A protein surface that mixes exposed aromatic rings with acidic side chains poses a chemical problem: a binder must cover the rings without stranding charges away from water. The site studied here, on small nuclear ribonucleoprotein E from Platyhelminthes, offered that mixture across helix, strands and loops.

The target sequence was: MIRRAFSHITRIDFHSVYRVYQSKARVQIWLYEQTNLRIEGIIIGFDEYMNLVLGDACERHMKSGAKRPLGRILLKGETITLVQAC

The starting binder, a 126-residue nanobody, was: EVQLVESGGGLVQPGGSLRLSCAASGRGFRNIYMAWYRQAPGKGRELVAGINRSGITEYADSVKGRFTISRDNAKNTLYLQMNSLRPEDTAVYYCAAIATKSGGSPLSRFLPNFYWGQGTLVTVSS

Folding the sequences together gives this model.
């Protein structure tokens, strides 16, 4: 589990994100001010702003448990609260 | 490819100070994060301090208040100022960088690689 959320803070925990990126572990991503929906996927790339390229991505709806496939997406680092390994 | 060359290691008494330097080179690469790791005999490599491109820093709990990481972007050089050194700080210190290729594919900025220096030995002993 990555301990630190990246949204709205000036500090970047690249060490933790790089380890998850290297391992290709599937993650669940918590979004800023959004409790109904999380994004799941595999980090296949990231940049200095913590924008993530996610492969095999999906929306996970938290109340219903429903999954909506998204394929490959770019997720803006500013929207991310927490990255959690599944 | 990014090349990292450390210098400044040596023998120092407990309570002393030492400053490590790491010169980074490599055309066509952009360093997005740099760090110091250390490895004591018989132990794994651990993060000591890191700094991102914006200058945001992080430190291992064991070195907070004693060590300061900094960088000179014009010289492409990373520094570690180590004060109040203790025998348990004895280790080989490695410079590390996360970098992406400049140019080429639009996606290249999202494909970082991790690079290591050769290490510099720091011994804190009476």
């Amino acid at each position: 589990m990555i301990r630190r959320a990246f949204s709205h803070i000036t500090r970047i925990d690249f060490h933790s994100v790089y380890r998850v990126y290297q391992s290709k572990a599937r993650v669940q991503i918590w979004l800023y001010e959004q409790t109904n929906l999380r994004i799941e996927g595999i980090i296949i790339g990231f940049d200095e702003y913590m924008n993530l390229v996610l492969g095999d991505a999906c929306e996970r709806h938290m109340k219903s448990g429903a999954k909506r496939p998204l394929g490959r997406i770019l997720l803006k680092g500013e929207t991310i609260t927490l990255v959690q390994a599944c | 490819e990014v090349q990292l060359v450390e210098s400044g290691g040596g023998l120092v008494q407990p309570g002393g100070s030492l400053r490590l330097s790491c010169a980074a080179s490599g055309r066509g690469f952009r360093n997005i994060y740099m760090a110091w790791y250390r490895q004591a005999p018989g132990k794994g490599r651990e993060l000591v301090a890191g700094i991102n491109r914006s200058g945001i820093t992080e430190y291992a709990d064991s070195v907070k208040g004693r060590f300061t990481i900094s960088r000179d972007n014009a010289k492409n050089t990373l520094y570690l100022q180590m004060n109040s050194l203790r025998p348990e700080d004895t280790a080989v210190y490695y410079c590390a960088a996360i970098a992406t290729k400049s140019g080429g594919s639009p996606l290249s900025r999202f494909l970082p690689n991790f690079y290591w220096g050769q290490g510099t030995l720091v011994t804190v002993s009476s």

All structures and outcomes came from computation rather than experiment. Numbering ran sequentially along each chain, not by an antibody scheme. Each round made substitutions in the best binder so far, the baseline, and they were carried forward only where stated.

Round 1 changed threonine 57 to glutamate and phenylalanine 114 to tryptophan. Thr57, in the binding loop CDR2, had no consistent contact, while Phe114, in CDR3, rested against target Tyr18. Judged against the baseline, the variant's predicted hold was looser. No reliable bound structure emerged, leaving both the added charge and the larger ring as possible causes.

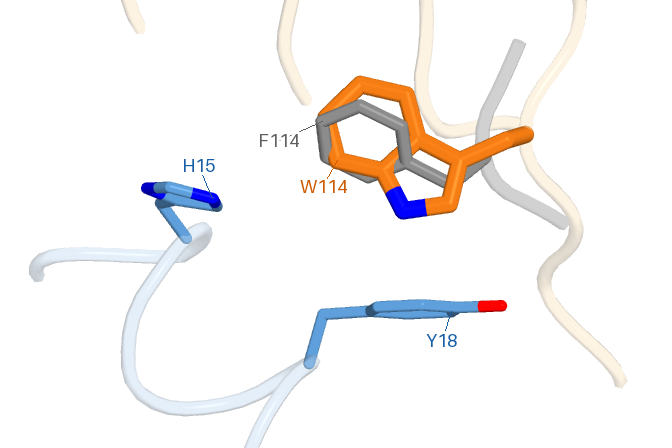
Phenylalanine 114 to tryptophan, with the old side chain gray, the new one orange, and target His15 and Tyr18 blue. Throughout, dashed lines are the polar contacts of just the one model drawn; the description keeps to bonds found in a majority of the models.

Round 2 changed arginine 30 to methionine in CDR1 and arginine 53 to lysine in CDR2. Arg30 formed a salt bridge with target Glu48, which Arg53 only grazed. There was reason to expect neither stronger nor weaker binding. Both new side chains lay against Glu48, so packing may have offset the lost bridge.

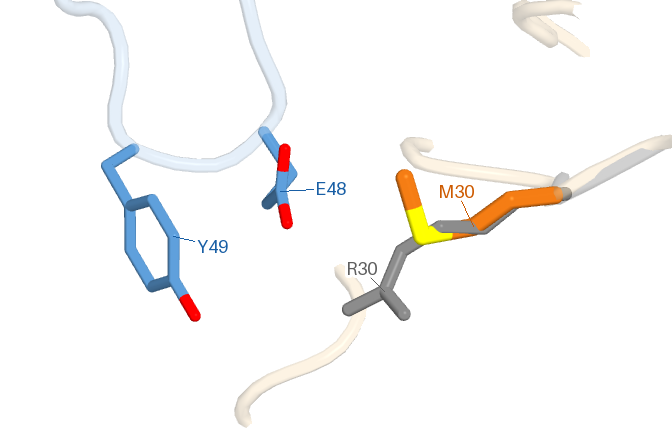
Arginine 30 to methionine, beside target Glu48 and Tyr49.

Round 3 changed tyrosine 33 to phenylalanine and phenylalanine 110 to leucine. Tyr33, in CDR1, touched target Phe14. Phe110, in CDR3, nestled among target Gly45, Phe46, Asp47, Val53 and Leu74, sharing a backbone-to-backbone hydrogen bond with Phe46. Afterward, the binder was predicted to hold on more loosely. It could not be placed confidently; perhaps leucine underfilled the patch, or the missing hydroxyl mattered.

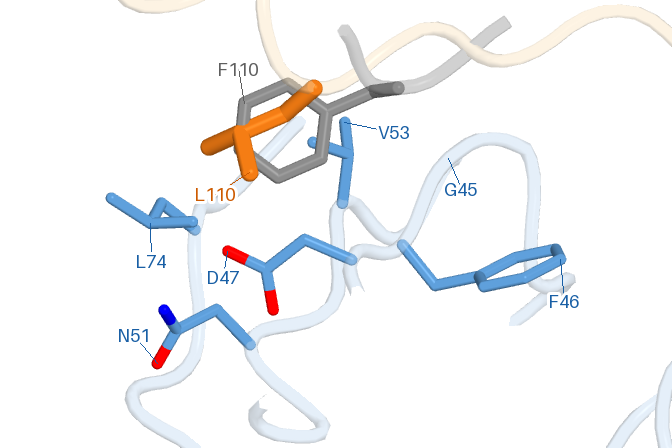
Phenylalanine 110 to leucine, among target Phe46, Val53 and Leu74.

Round 4 changed proline 112 to isoleucine, at a CDR3 position touching target Tyr21 and Phe46. This amounted to a predicted downgrade, and the new contacts were uncertain. Proline restricts the backbone and fits well against aromatic faces, so it plausibly supplied both loop shape and packing.

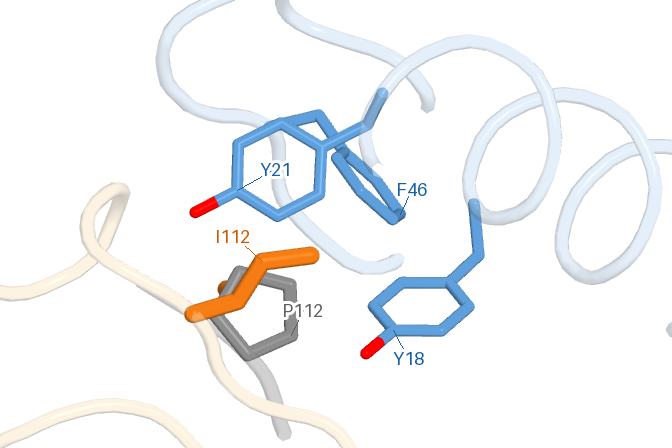
Proline 112 to isoleucine, near target Tyr18, Tyr21 and Phe46.

Round 5 combined tyrosine 33 to phenylalanine with proline 112 to tryptophan. The tyrosine met target Phe14, and the proline target Tyr21 and Phe46. Computed affinity stood below the baseline's. No dependable structure explained this, though the previous round made losing proline a reasonable suspect.

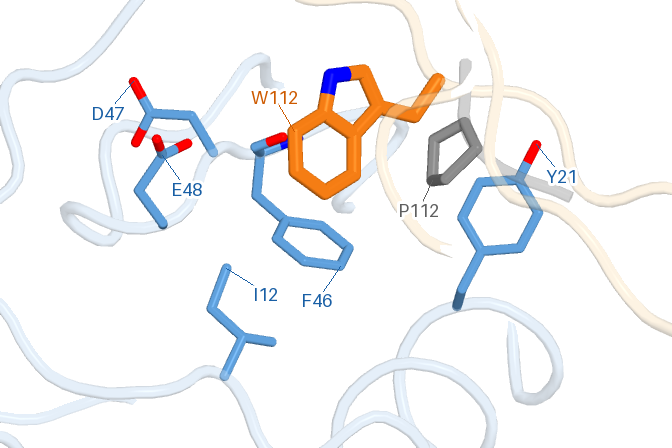
Proline 112 to tryptophan, with target Tyr21, Phe46 and Asp47.

Round 6 changed threonine 57 to glutamine and proline 112 to glutamate. Only the proline had steady partners, target Tyr21 and Phe46. The modelled outcome was a loss of binding. The bound arrangement was unresolved, but a carboxylate between aromatic rings would probably shed water with little compensation.

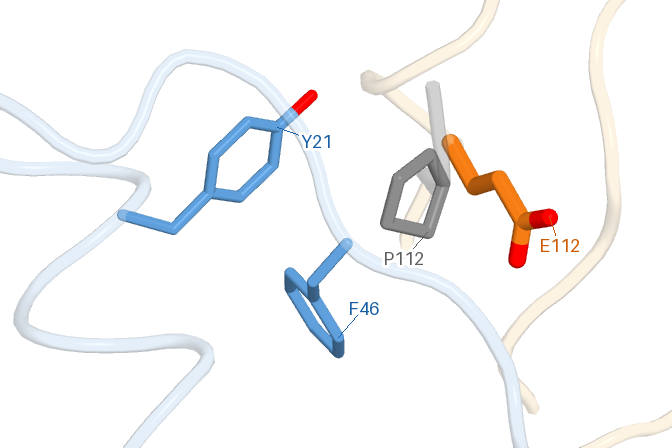
Proline 112 to glutamate, overlaid on the baseline's pose beside target Tyr21 and Phe46.

Round 7 changed asparagine 52 to arginine, where CDR2 touched target Phe14. Against the baseline, the predicted hold was far firmer, and the substitution was kept. Arg52 touched the same residue, so the contacts alone did not explain the gain. Its longer, cationic side chain may have covered the ring better or complemented the acidic surroundings, including target Asp13.

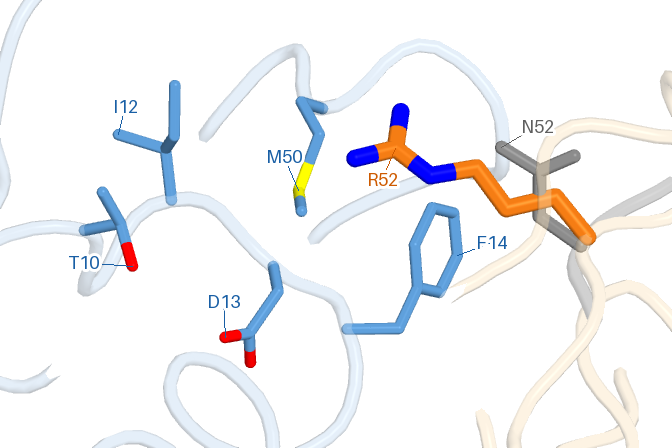
Asparagine 52 to arginine, near target Asp13, Phe14 and Met50.

Round 8 changed serine 54 to asparagine in CDR2 and glycine 103 to aspartate in CDR3. Neither original residue consistently reached the target. Binding was expected to be neither stronger nor weaker. The replacements also lacked steady contacts, which probably explained the tolerance.

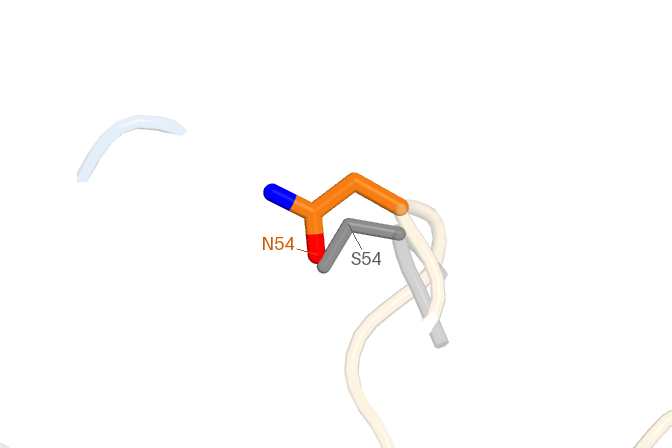
Serine 54 to asparagine, with no target residue close enough to draw.

Round 9 changed phenylalanine 110 to glutamate, replacing the ring that lay among target Gly45, Phe46, Asp47, Val53 and Leu74. The modelled binder then held on far more loosely, with no trustworthy pose. Glutamate likely sacrificed hydrophobic packing while bringing a negative charge toward Asp47.

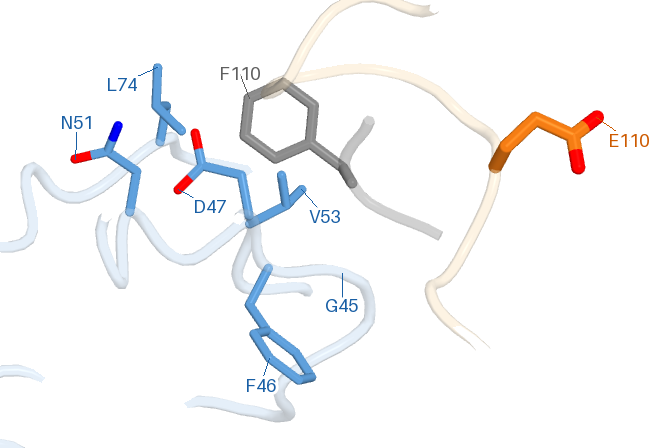
Phenylalanine 110 to glutamate, overlaid on the baseline's pose among target Phe46, Asp47, Val53 and Leu74.

Round 10 changed arginine 109 to lysine and proline 112 to alanine, both in CDR3. Arg109 formed a salt bridge with target Asp47. Pro112 lay against target Tyr21 and Phe46, its backbone hydrogen-bonded to Tyr21. The pair was a large predicted downgrade. Lys109 lost the bridge and merely brushed Phe46, whereas Ala112 kept proline's contacts and binder Ile32 gained one with Asp47. The broken bridge, a more flexible loop or both could have been responsible.

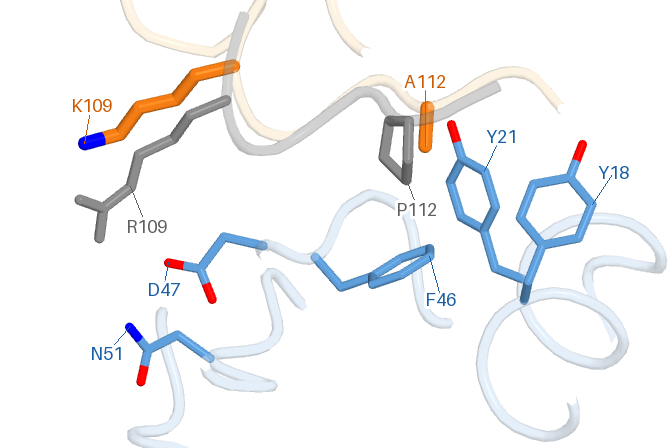
Arginine 109 to lysine and proline 112 to alanine, with target Tyr21, Phe46 and Asp47.

Round 11 changed arginine 30 to glutamine and arginine 52 to tyrosine. Arg30 paired with target Glu48, and Arg52 leaned on target Phe14. Predicted affinity stood far below the baseline's. The new contacts could not be established, but removing two positive charges facing an acidic site was a plausible cause.

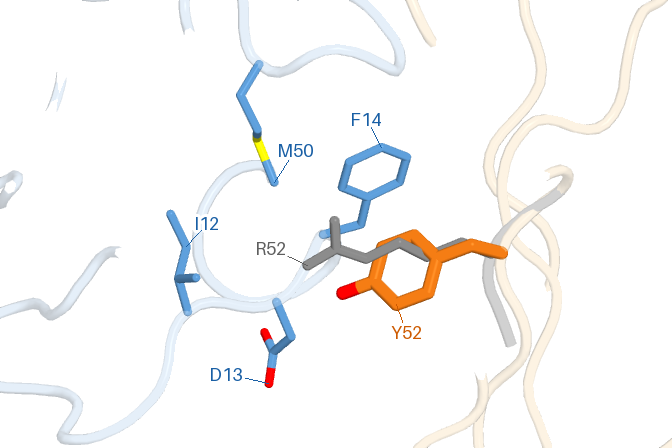
Arginine 52 to tyrosine, near target Asp13, Phe14 and Met50.

Round 12 changed isoleucine 32 to alanine and arginine 109 to tyrosine. Ile32, in CDR1, touched target Phe14 and Glu48, while Arg109 bridged to target Asp47. The computed outcome was a large loss of binding. No convincing complex emerged; reduced packing and the missing charge may both have contributed.

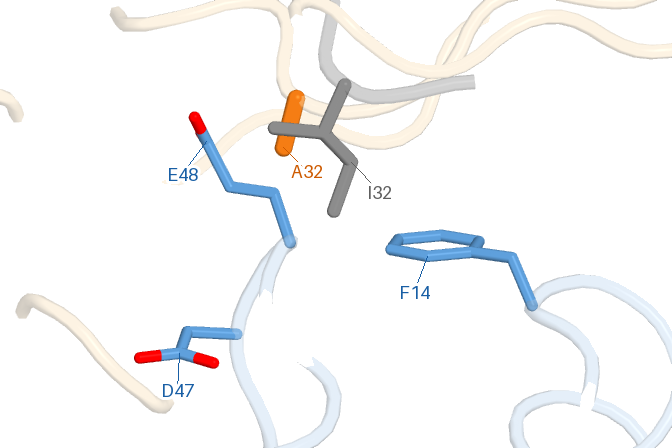
Isoleucine 32 to alanine, beside target Phe14, Asp47 and Glu48.

Round 13 changed arginine 53 to aspartate, at a position in glancing contact with target Glu48. Compared with the baseline, the predicted hold was looser. Asp53 found no steady partner. Since lysine had been tolerated here in round 2, the reversed charge probably mattered, perhaps by repelling Glu48 at a distance.

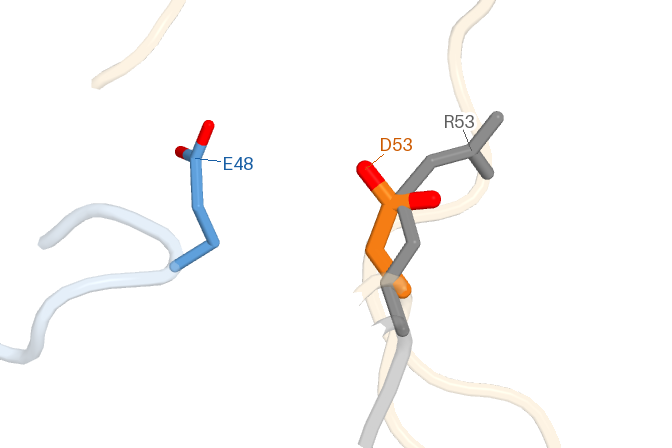
Arginine 53 to aspartate, with target Glu48.

Round 14 changed lysine 101 to arginine and asparagine 113 to phenylalanine, both in CDR3. Lys101 had no regular contact, and Asn113 skimmed target Tyr18. There was reason to expect stronger binding, and both substitutions entered the baseline. Arg101 still lacked a partner, Phe113 still only skimmed Tyr18, and binder Phe110 lost contact with target Gly45. These contacts left the improvement unexplained.

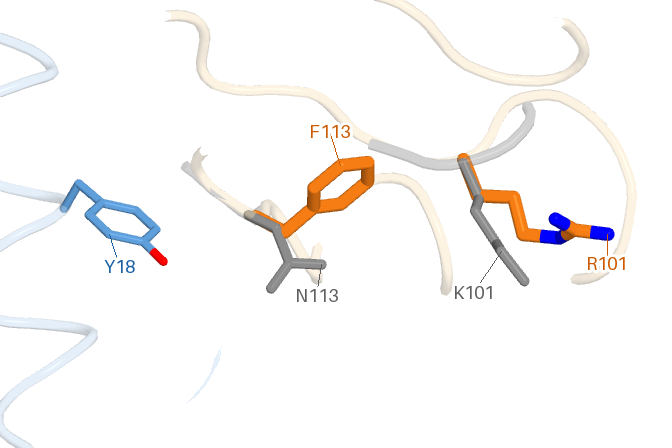
Lysine 101 to arginine and asparagine 113 to phenylalanine, with target Tyr18.

Round 15 changed phenylalanine 113 back to asparagine and phenylalanine 114 to glutamine. Phe113 grazed target Tyr18, while Phe114 packed against it. The binder was then predicted to hold on more tightly, and this became the baseline. Asn113 remained marginal, Gln114 kept the packing and added a hydrogen bond from its backbone to Tyr18, and binder Phe110 regained target Gly45. The loop may have seated better, though neither substitution could be credited alone.

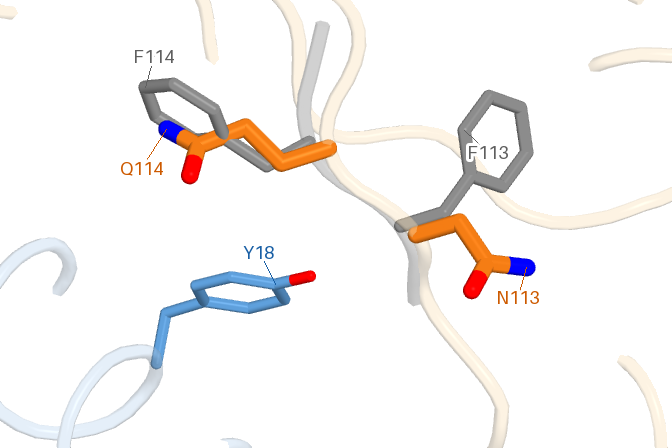
Phenylalanine 113 to asparagine and phenylalanine 114 to glutamine, beside target Tyr18.

Round 16 changed phenylalanine 110 to tyrosine and proline 112 to leucine. Phe110 occupied the patch around target Phe46, Val53 and Leu74, and Pro112 now touched target Tyr18, Tyr21 and Phe46. This counted as a large predicted downgrade, although both replacements kept their predecessors' contacts. Elsewhere in the binder, Arg109 lost packing against target Asp47 and Ile32 gained it, Ile56 met target Thr10, and Arg52 hydrogen-bonded to the backbone of target Ile9. The contacts gave no clear explanation; a poorly accommodated hydroxyl or lost loop rigidity was possible.

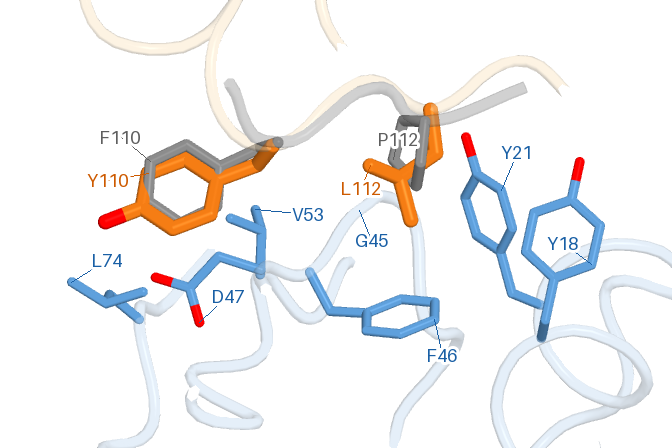
Phenylalanine 110 to tyrosine and proline 112 to leucine, among target Tyr18, Tyr21, Phe46 and Val53.

The best-ranked design came from round 15 and was predicted to bind far better than the start. It carried asparagine 52 to arginine, lysine 101 to arginine and phenylalanine 114 to glutamine.

Its sequence was: EVQLVESGGGLVQPGGSLRLSCAASGRGFRNIYMAWYRQAPGKGRELVAGIRRSGITEYADSVKGRFTISRDNAKNTLYLQMNSLRPEDTAVYYCAAIATRSGGSPLSRFLPNQYWGQGTLVTVSS

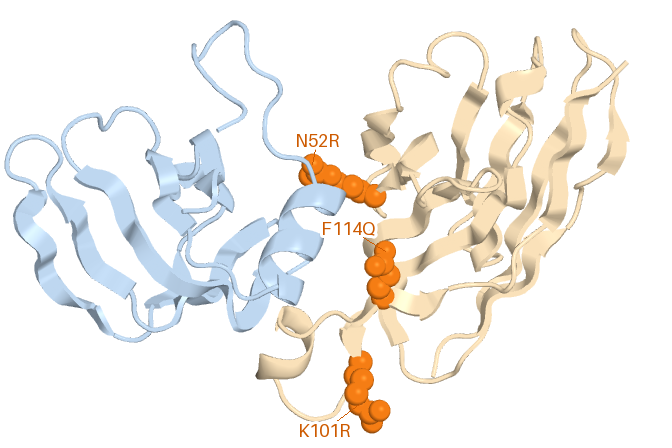
The whole final complex, with the target pale blue, the binder pale orange, and side chains differing from the start as orange spheres.

The predictions favored a binder that covered the target's aromatic residues and met its acids with positive charge. In CDR3, that meant phenylalanine at 110 on the strand patch around target Phe46, proline at 112 against target Tyr18, Tyr21 and Phe46, and arginine at 109 paired with target Asp47. Around target Phe14, Arg52 was the best-supported choice, alongside hydrophobic packing from binder Ile32, Tyr33 and Ile98, while framework Tyr37 and Leu47 covered target His15. Binder Arg101 and Gln114 were favored only as parts of paired substitutions, and the salt bridge from Arg30 appeared exchangeable for packing.

The predictions disfavored acidic side chains at binder positions 53 and 110, and every variant that replaced Arg109, Phe110 or Pro112, although most of those carried a second substitution. Even chemically similar replacements at these positions warranted caution, because preserving contacts did not always preserve predicted affinity.